Antibody variants against a RadC-like protein

A site built mostly from loops poses a chemical problem: its exposed backbone and charged side chains interact well with water, and a binder must compensate for the water it displaces. The target here is the DNA repair protein RadC-like protein from Novosphingobium, and the binder is an antibody Fv.

Target sequence: MLSRDFPPLLADMMGPLAREVLLIAYLDTHGHALGHVFLGGEDANAVHGRYRPLIAPALRLGAAGFLLAHNHPSGDPRPSAADIRATHGLQALGRALELEFADHLVVGGRQVTSMRACGLLGGRIERRRRAA

Starting heavy and light chains: VH: EVQLVQSGAEVKKPGESLKISCKGSGYTFTDYQIAWVRQMPGKGLEWMGMIDLEGSYSRYSPSFQGQVTISADKSITTAYLQWSSLKASDTAMYYCARSDGGDFATPDYWGQGTLVTVSS VL: DIVMTQTPLSSPVTLGQPASISCRSSQSVVFFLGKNYLSWLQQRPGQPPRLLIYKESNRFSGVPDRFSGSGAGTDFTLKISRVEAEDVGVYYCMQWFQYPLTFGGGTKVEIK

Structure prediction before any mutation:
């Protein structure tokens, strides 16, 4: 289970880094971590539509969902417009693959911003399926 | 060509305020960071902090947090280092340096330096 | 903070002879995938620092090939294959793995 101690742990681990890093945590149906990966920002290819490195481990681990976290080396904890666009793309992909998108956390220095808490995620993960 | 041109030498008394400048040219200013580095007389280099110009967000070394302010004016491609109240121990050479915010955060081009002398 | 320790403090060298400068970091400056976030700077007398080597072994634009960097993890070396008069100055290693960025104490290269 990702605990209330998880955001402070991220700040300690990722906040000092002088380059952008992406963490993906893969979650079971109870919200417990099954595994994680770290990717270099540009190597992740999420912004450029190359989602395979992000999603393939979710399928192999049998994950029910995933959580993203990345840092801003500038120390700015505010999500960028590009962060928001990439998040919406991954939410849509997760929905198509029946993976719950739990949150996207942005680390700036010692601060952590939850995009879910800020209302920056697209529709709720728990939304009812529309009648097709 | 990339250039960073700093303001001229300063002679000040303790307690006075000071703002020194670093003007960047020859590149897209807002794509980079400007770091400030102190070199005390006869000593090595100390990273003071930086400003990321895209978001105008500043980050400081713990040793300098609350001691200086790093800011910028994007319209004239200029970064600043500012003291509200100088101390004699602030006597040093101050350099600005450019760094990329991506996978190349090491300072690559440096300004010529601004000598600040603070004496009573 | 990552402490960077340089040796020697001073390196007097005969013109045309090699020089070797060591830098040790208090913790690894390698992110998971093997990149070393270490640079070498040169400061000639009366001049600002300039970048020589970045990511441990890459020469910056305009840097002569007599300068080379090597090492990994916590131990790094800058070599000058044949010291020239213009190489006189102080050399600094610098880590940019994490903030605050930190420098070694410097190594003075001089002609004896």
């Amino acid at each position: 289970m990702l605990s209330r101690d998880f955001p402070p742990l991220l700040a300690d681990m990722m906040g000092p880094l002088a380059r952008e890093v992406l963490l993906i945590a893969y979650l079971d149906t109870h919200g417990h971590a099954l595994g994680h990966v770290f990717l270099g920002g540009e190597d992740a290819n999420a912004v450029h539509g190359r989602y395979r490195p992000l999603i393939a481990p979710a399928l192999r681990l049998g994950a029910a969902g995933f959580l993203l976290a990345h840092n801003h080396p500038s120390g700015d904890p505010r999500p960028s417009a590009a962060d928001i666009r990439a998040t919406h793309g991954l939410q849509a992909l997760g929905r198509a693959l029946e993976l719950e998108f739990a949150d996207h956390l942005v680390v700036g220095g010692r601060q952590v911003t939850s995009m879910r808490a800020c209302g920056l995620l697209g529709g709720r993960i728990e939304r009812r399926r529309r009648a097709a | 060509e990339v250039q960073l041109v700093q303001s001229g030498a300063e002679v000040k008394k303790p307690g006075e305020s000071l703002k020194i400048s670093c003007k960047g040219s020859g590149y897209t200013f807002t794509d980079y960071q400007i770091a400030w580095v102190r070199q005390m007389p006869g000593k090595g280099l100390e990273w003071m902090g930086m400003i990321d110009l895209e978001g105008s967000y500043s980050r400081y070394s713990p040793s300098f947090q609350g001691q200086v302010t790093i800011s910028a004016d994007k319209s004239i491609t200029t970064a600043y280092l500012q003291w509200s109240s100088l101390k004699a121990s602030d006597t040093a050479m101050y350099y600005c340096a450019r760094s990329d915010g991506g996978d190349f955060a090491t300072p690559d081009y440096w300004g010529q330096g601004t000598l600040v002398t603070v004496s009573s | 903070d990552i402490v960077m320790t340089q040796t020697p403090l001073s390196s007097p060298v005969t013109l045309g002879q090699p020089a070797s400068i060591s830098c040790r970091s208090s913790q690894s400056v390698v992110f998971f995938l093997g990149k070393n976030y270490l640079s070498w700077l040169q400061q000639r007398p009366g001049q600002p620092p300039r970048l020589l080597i970045y990511k441990e072994s890459n020469r910056f634009s305009g840097v002569p090939d007599r300068f080379s960097g090597s090492g990994a993890g916590t131990d790094f070396t800058l070599k000058i294959s044949r010291v020239e008069a213009e190489d006189v100055g102080v050399y600094y290693c610098m880590q940019w793995f994490q903030y605050p960025l930190t420098f070694g104490g410097g190594t003075k290269v001089e002609i004896k």

Residues are numbered sequentially along each chain, not by an antibody convention. Every structure and binding effect described here is computed, not measured. Each design modifies the current lead, initially the starting antibody.

What happens with heavy D103W, heavy A105I and light Q98I together?

Prediction: The combination is predicted to be deleterious. In the current lead, heavy Asp103 forms a salt bridge with target Arg19, heavy Ala105 grazes target Ala18, and light Gln98 rests against target Pro16. The variant has no reliable pose. Losing the charge pair is a plausible cause, but the replacements cannot be separated.

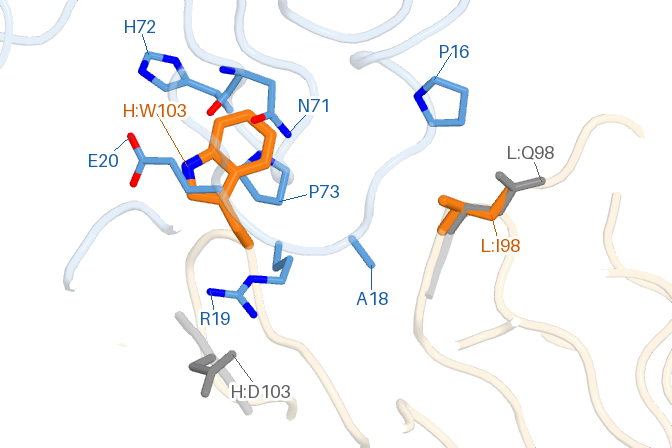
Heavy D103W and light Q98I near target Pro16, Ala18 and Arg19, with old side chains gray, new ones orange and target residues blue. Here and below, any dashes link polar atoms that lie close in one sampled model; only those that persist from model to model count as bonds in the text.

How does heavy R59T fare?

Prediction: It is predicted to be deleterious. Heavy Arg59 hydrogen-bonds to the backbone of target Gly15 and Pro73 and lies against Ser74 and Gly75. The variant cannot be placed confidently, but threonine is probably too short to span these partners.

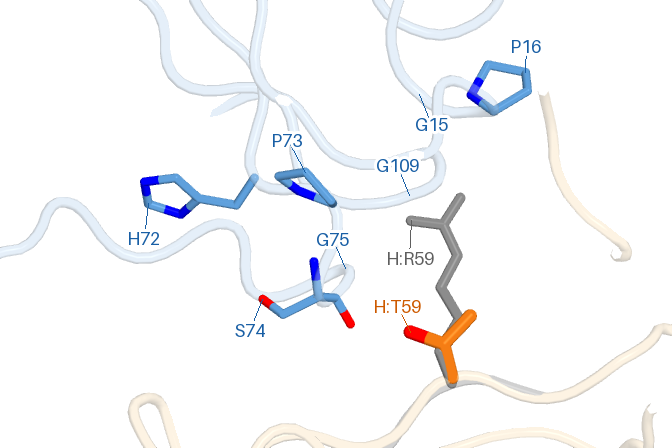
Heavy R59T near target Gly15, Pro73 and Ser74.

What follows from heavy Y57E, light F31I and light L101W?

Prediction: A deleterious effect is predicted. Heavy Tyr57 covers target Gly75 through Pro77 and hydrogen-bonds to the Gly75 backbone. Light Phe31 contacts target Val21, and light Leu101 just reaches target Ala18. Lost aromatic packing or crowding by tryptophan could be responsible, though the new geometry is uncertain.

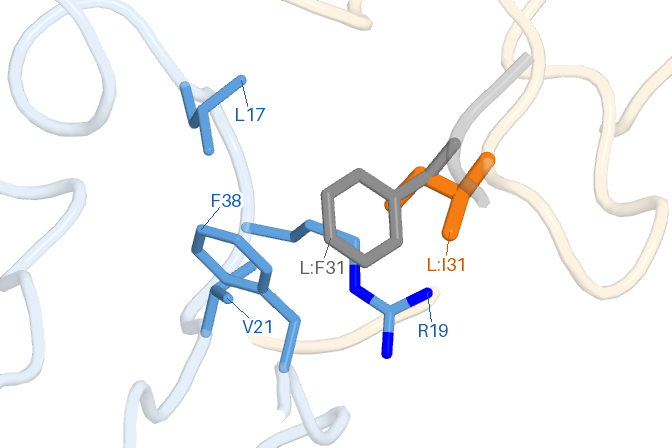
Light F31I near target Leu17, Val21 and Phe38.

What about heavy Y57R, heavy G101D and light Y37R?

Prediction: This set is predicted to be deleterious, and it yields no dependable pose. It removes the heavy Tyr57 ring, adds charge where heavy Gly101 skims target Pro73, and replaces light Tyr37, which hydrogen-bonds to target Arg19. Repulsion between the new light-chain arginine and Arg19 may contribute.

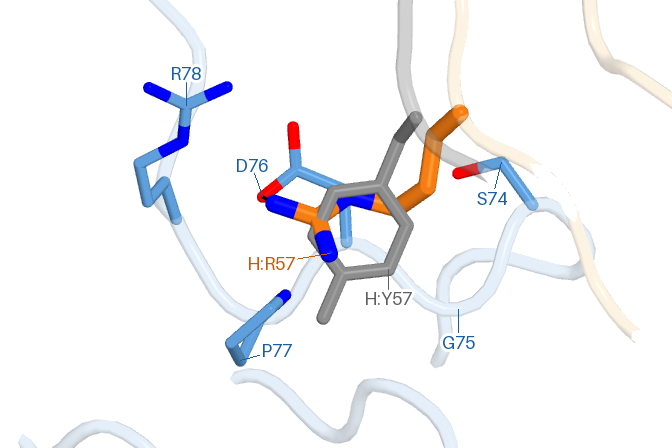
Heavy Y57R near target Gly75, Asp76 and Pro77.

What does light F31D do?

Prediction: The replacement is predicted to be deleterious. The ring lying against target Val21 is gone, and the new contacts are uncertain. A small, charged side chain presumably suits this hydrophobic neighbour poorly.

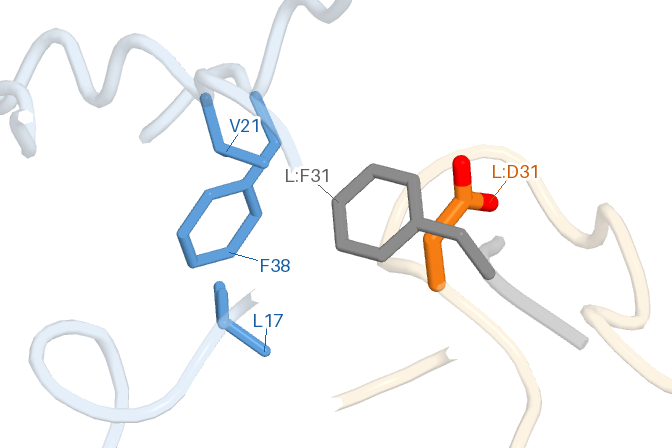
Light F31D near target Leu17, Val21 and Phe38.

How does heavy R59K compare?

Prediction: Lysine is predicted to be deleterious, with no trustworthy pose. Positive charge alone seems insufficient: arginine's branched guanidinium may be needed to bridge the backbone of target Gly15 and Pro73.

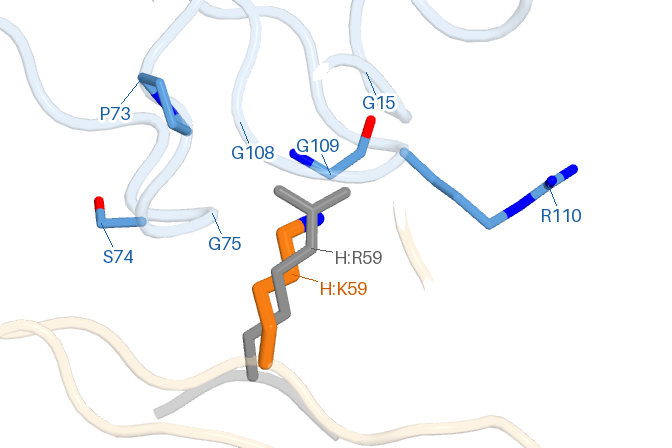
Heavy R59K near target Gly15, Pro73 and Gly75.

What is the effect of light F97L?

Prediction: It is predicted to be neutral, so the current lead stays. Leucine keeps both the packing against target Leu17 and the hydrogen bond with Ala18, which joins two backbones and needs no particular side chain.

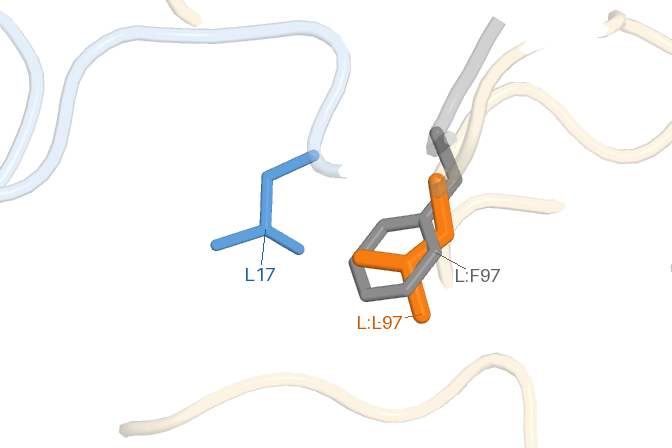
Light F97L beside target Leu17.

What happens with heavy R59Y?

Prediction: The predicted effect is deleterious, and the variant's placement is unreliable. Tyrosine offers bulk and a hydroxyl but, like threonine and lysine, probably cannot reproduce arginine's hydrogen bonds to the target backbone.

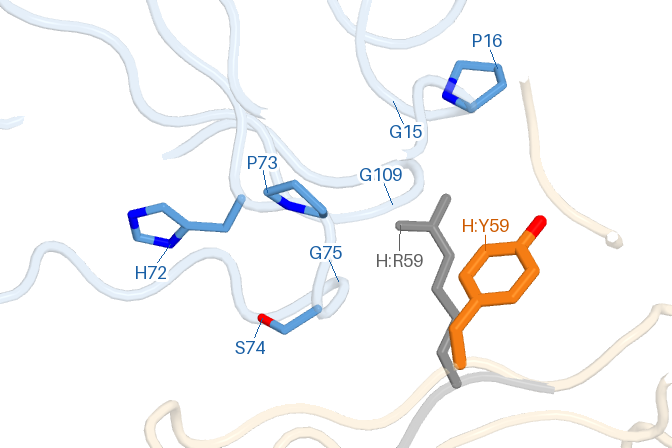
Heavy R59Y near target Gly15, Pro73 and Ser74.

How does heavy Q33Y fare?

Prediction: This design is predicted to be beneficial and becomes the current lead. Glutamine scarcely reaches target Ser74, whereas tyrosine presses against it and hydrogen-bonds to its backbone, suggesting that the larger side chain closes a gap. Light Phe32 also gains contact with target Val21.

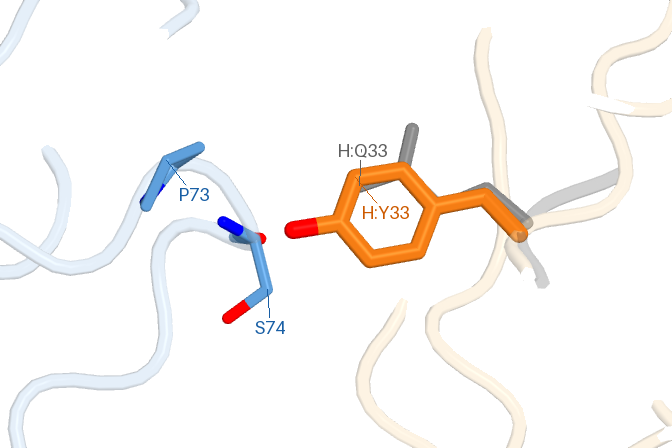
Heavy Q33Y beside target Pro73 and Ser74.

What does heavy G55S do?

Prediction: Serine is predicted to be beneficial and is carried forward. Glycine only brushes target Arg78, while serine sits against Asp76. However, heavy Tyr57 loses its hydrogen bond to target Gly75 and light Phe32 leaves target Val21, so the contacts do not fully explain the gain.

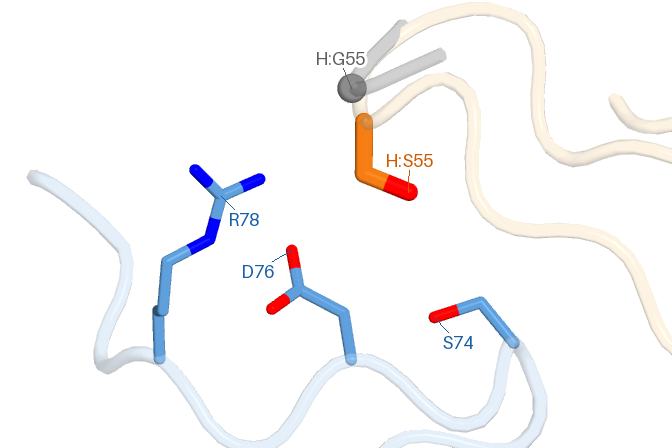
Heavy G55S near target Ser74, Asp76 and Arg78.

What follows from light L33D?

Prediction: A beneficial effect is predicted, making this the current lead. Leucine hardly meets target Phe38, while aspartate settles against Gly40 and Gly41. Light Phe31, Phe32 and Trp96 gain contacts with target Glu20, Val21 and Arg19, respectively. Heavy Tyr33 loses contact with target Pro73, and heavy Gly101 loses a backbone hydrogen bond with target Glu20. Exchanging an underused hydrophobic group for a polar one may seat the light chain better.

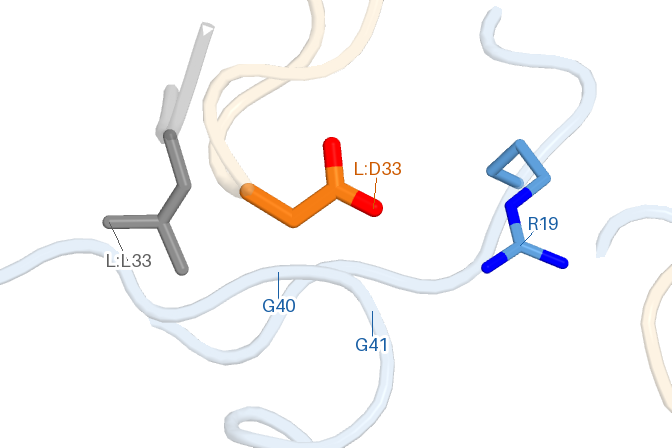
Light L33D near target Arg19, Gly40 and Gly41.

What about heavy D103Y, light F97L and light Q98E?

Prediction: Together they are predicted to be deleterious. Heavy Tyr103 hydrogen-bonds to target Asn45 and, through its backbone, to Arg19, but the salt bridge disappears. Both light-chain positions keep their contacts, and F97L alone is neutral in an earlier background. That points toward the lost bridge, although the added glutamate may also matter.

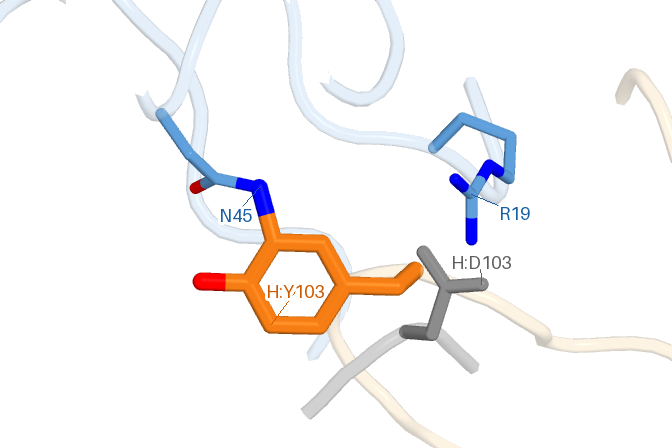
Heavy D103Y beside target Arg19 and Asn45.

How does heavy Y57W compare?

Prediction: Tryptophan is predicted to be neutral and is not retained. Its packing shifts from target Ser74 through Pro77 to Gly75 through Arg78, and it restores the Gly75 hydrogen bond. The heavy Ser55 backbone also bonds to target Arg78. These additions bring no clear gain, and either ring appears adequate.

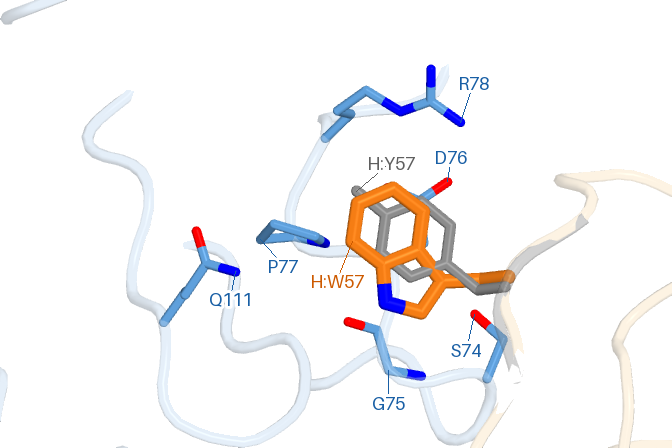
Heavy Y57W along target Ser74 through Arg78.

What happens with heavy S55Y, light Y37D and light F97Y?

Prediction: The combination is predicted to be beneficial and becomes the current lead. Light Asp37 forms a salt bridge with target Arg19 in place of tyrosine's hydrogen bond. Light Tyr97 preserves the existing contacts, while heavy Tyr55 trades packing against target Asp76 for glancing contact with Asp76, Arg78 and Ser80.

Elsewhere, heavy Tyr57 and Gly102 gain hydrogen bonds to the backbone of target Gly75 and Glu20, respectively. Heavy Asp103 reaches target Gly41, and light Phe31 leaves target Val21. The new charge pair is an appealing explanation, but this design isolates no single replacement.

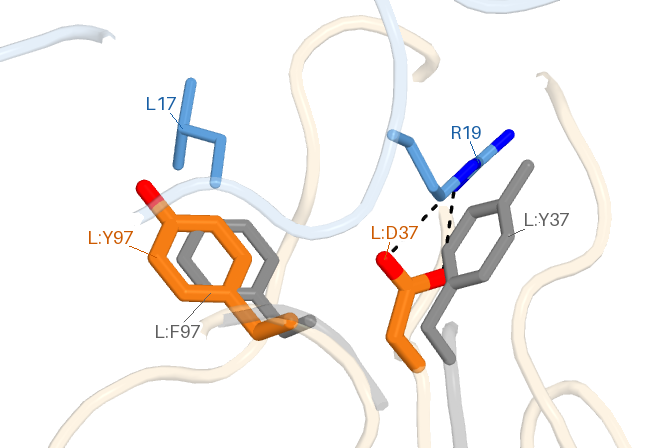
Light F97Y and Y37D beside target Leu17 and Arg19.

What is the effect of light Y97F?

Prediction: This reversal is predicted to be neutral, so tyrosine stays. Contact with target Leu17 and the backbone bond with Ala18 persist. The hydroxyl seems dispensable, suggesting that the preceding gain comes from light Y37D, heavy S55Y or both.

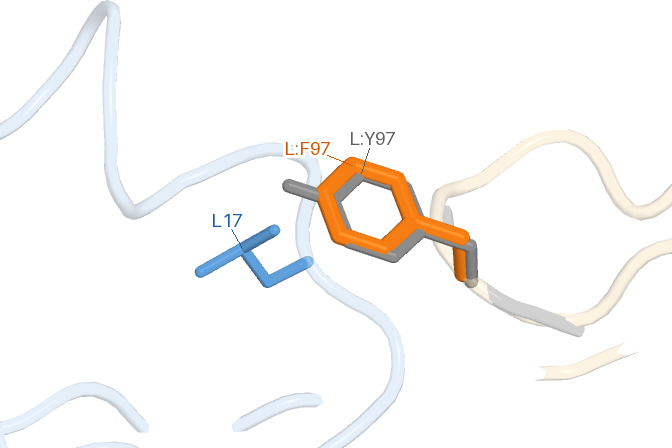
Light Y97F beside target Leu17.

The highest-ranked design carries heavy Q33Y and G55Y with light L33D, Y37D and F97Y. It is predicted to be far better than the start, and its interface is modelled with confidence.

Final sequences: VH: EVQLVQSGAEVKKPGESLKISCKGSGYTFTDYYIAWVRQMPGKGLEWMGMIDLEYSYSRYSPSFQGQVTISADKSITTAYLQWSSLKASDTAMYYCARSDGGDFATPDYWGQGTLVTVSS VL: DIVMTQTPLSSPVTLGQPASISCRSSQSVVFFDGKNDLSWLQQRPGQPPRLLIYKESNRFSGVPDRFSGSGAGTDFTLKISRVEAEDVGVYYCMQWYQYPLTFGGGTKVEIK

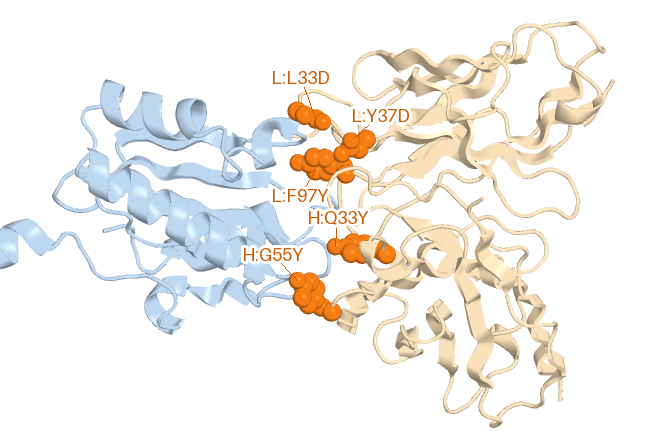
The whole final complex, with the target pale blue, the binder pale orange and side chains that differ from the start as orange spheres.

Against this target, the predictions favor acidic side chains around target Arg19. Heavy Asp103 and light Asp33 and Asp37 all form salt bridges with it in the final model, and light Trp96 lies alongside, although light Lys55 leaves a like charge nearby.

Along target Pro73 through Pro77, they favor side chains that both pack and hydrogen-bond to backbone: arginine at heavy 59, tyrosine at heavy 33, and tyrosine or tryptophan at heavy 57. Serine outranks glycine at heavy 55, while tyrosine's own contribution there remains unresolved.

Light Phe31 and Phe32 cover the hydrophobic target residues Leu17, Val21 and Phe38. Light 97 and 99 make backbone hydrogen bonds with target Ala18 and Pro16, and light 97 accepts phenylalanine, tyrosine or leucine. The predictions disfavor replacing heavy Arg59 or putting aspartate at light 31. Less certainly, because the evidence comes from combined replacements, they disfavor removing heavy Asp103, placing a charge at heavy 57, or adding positive charge beside target Arg19.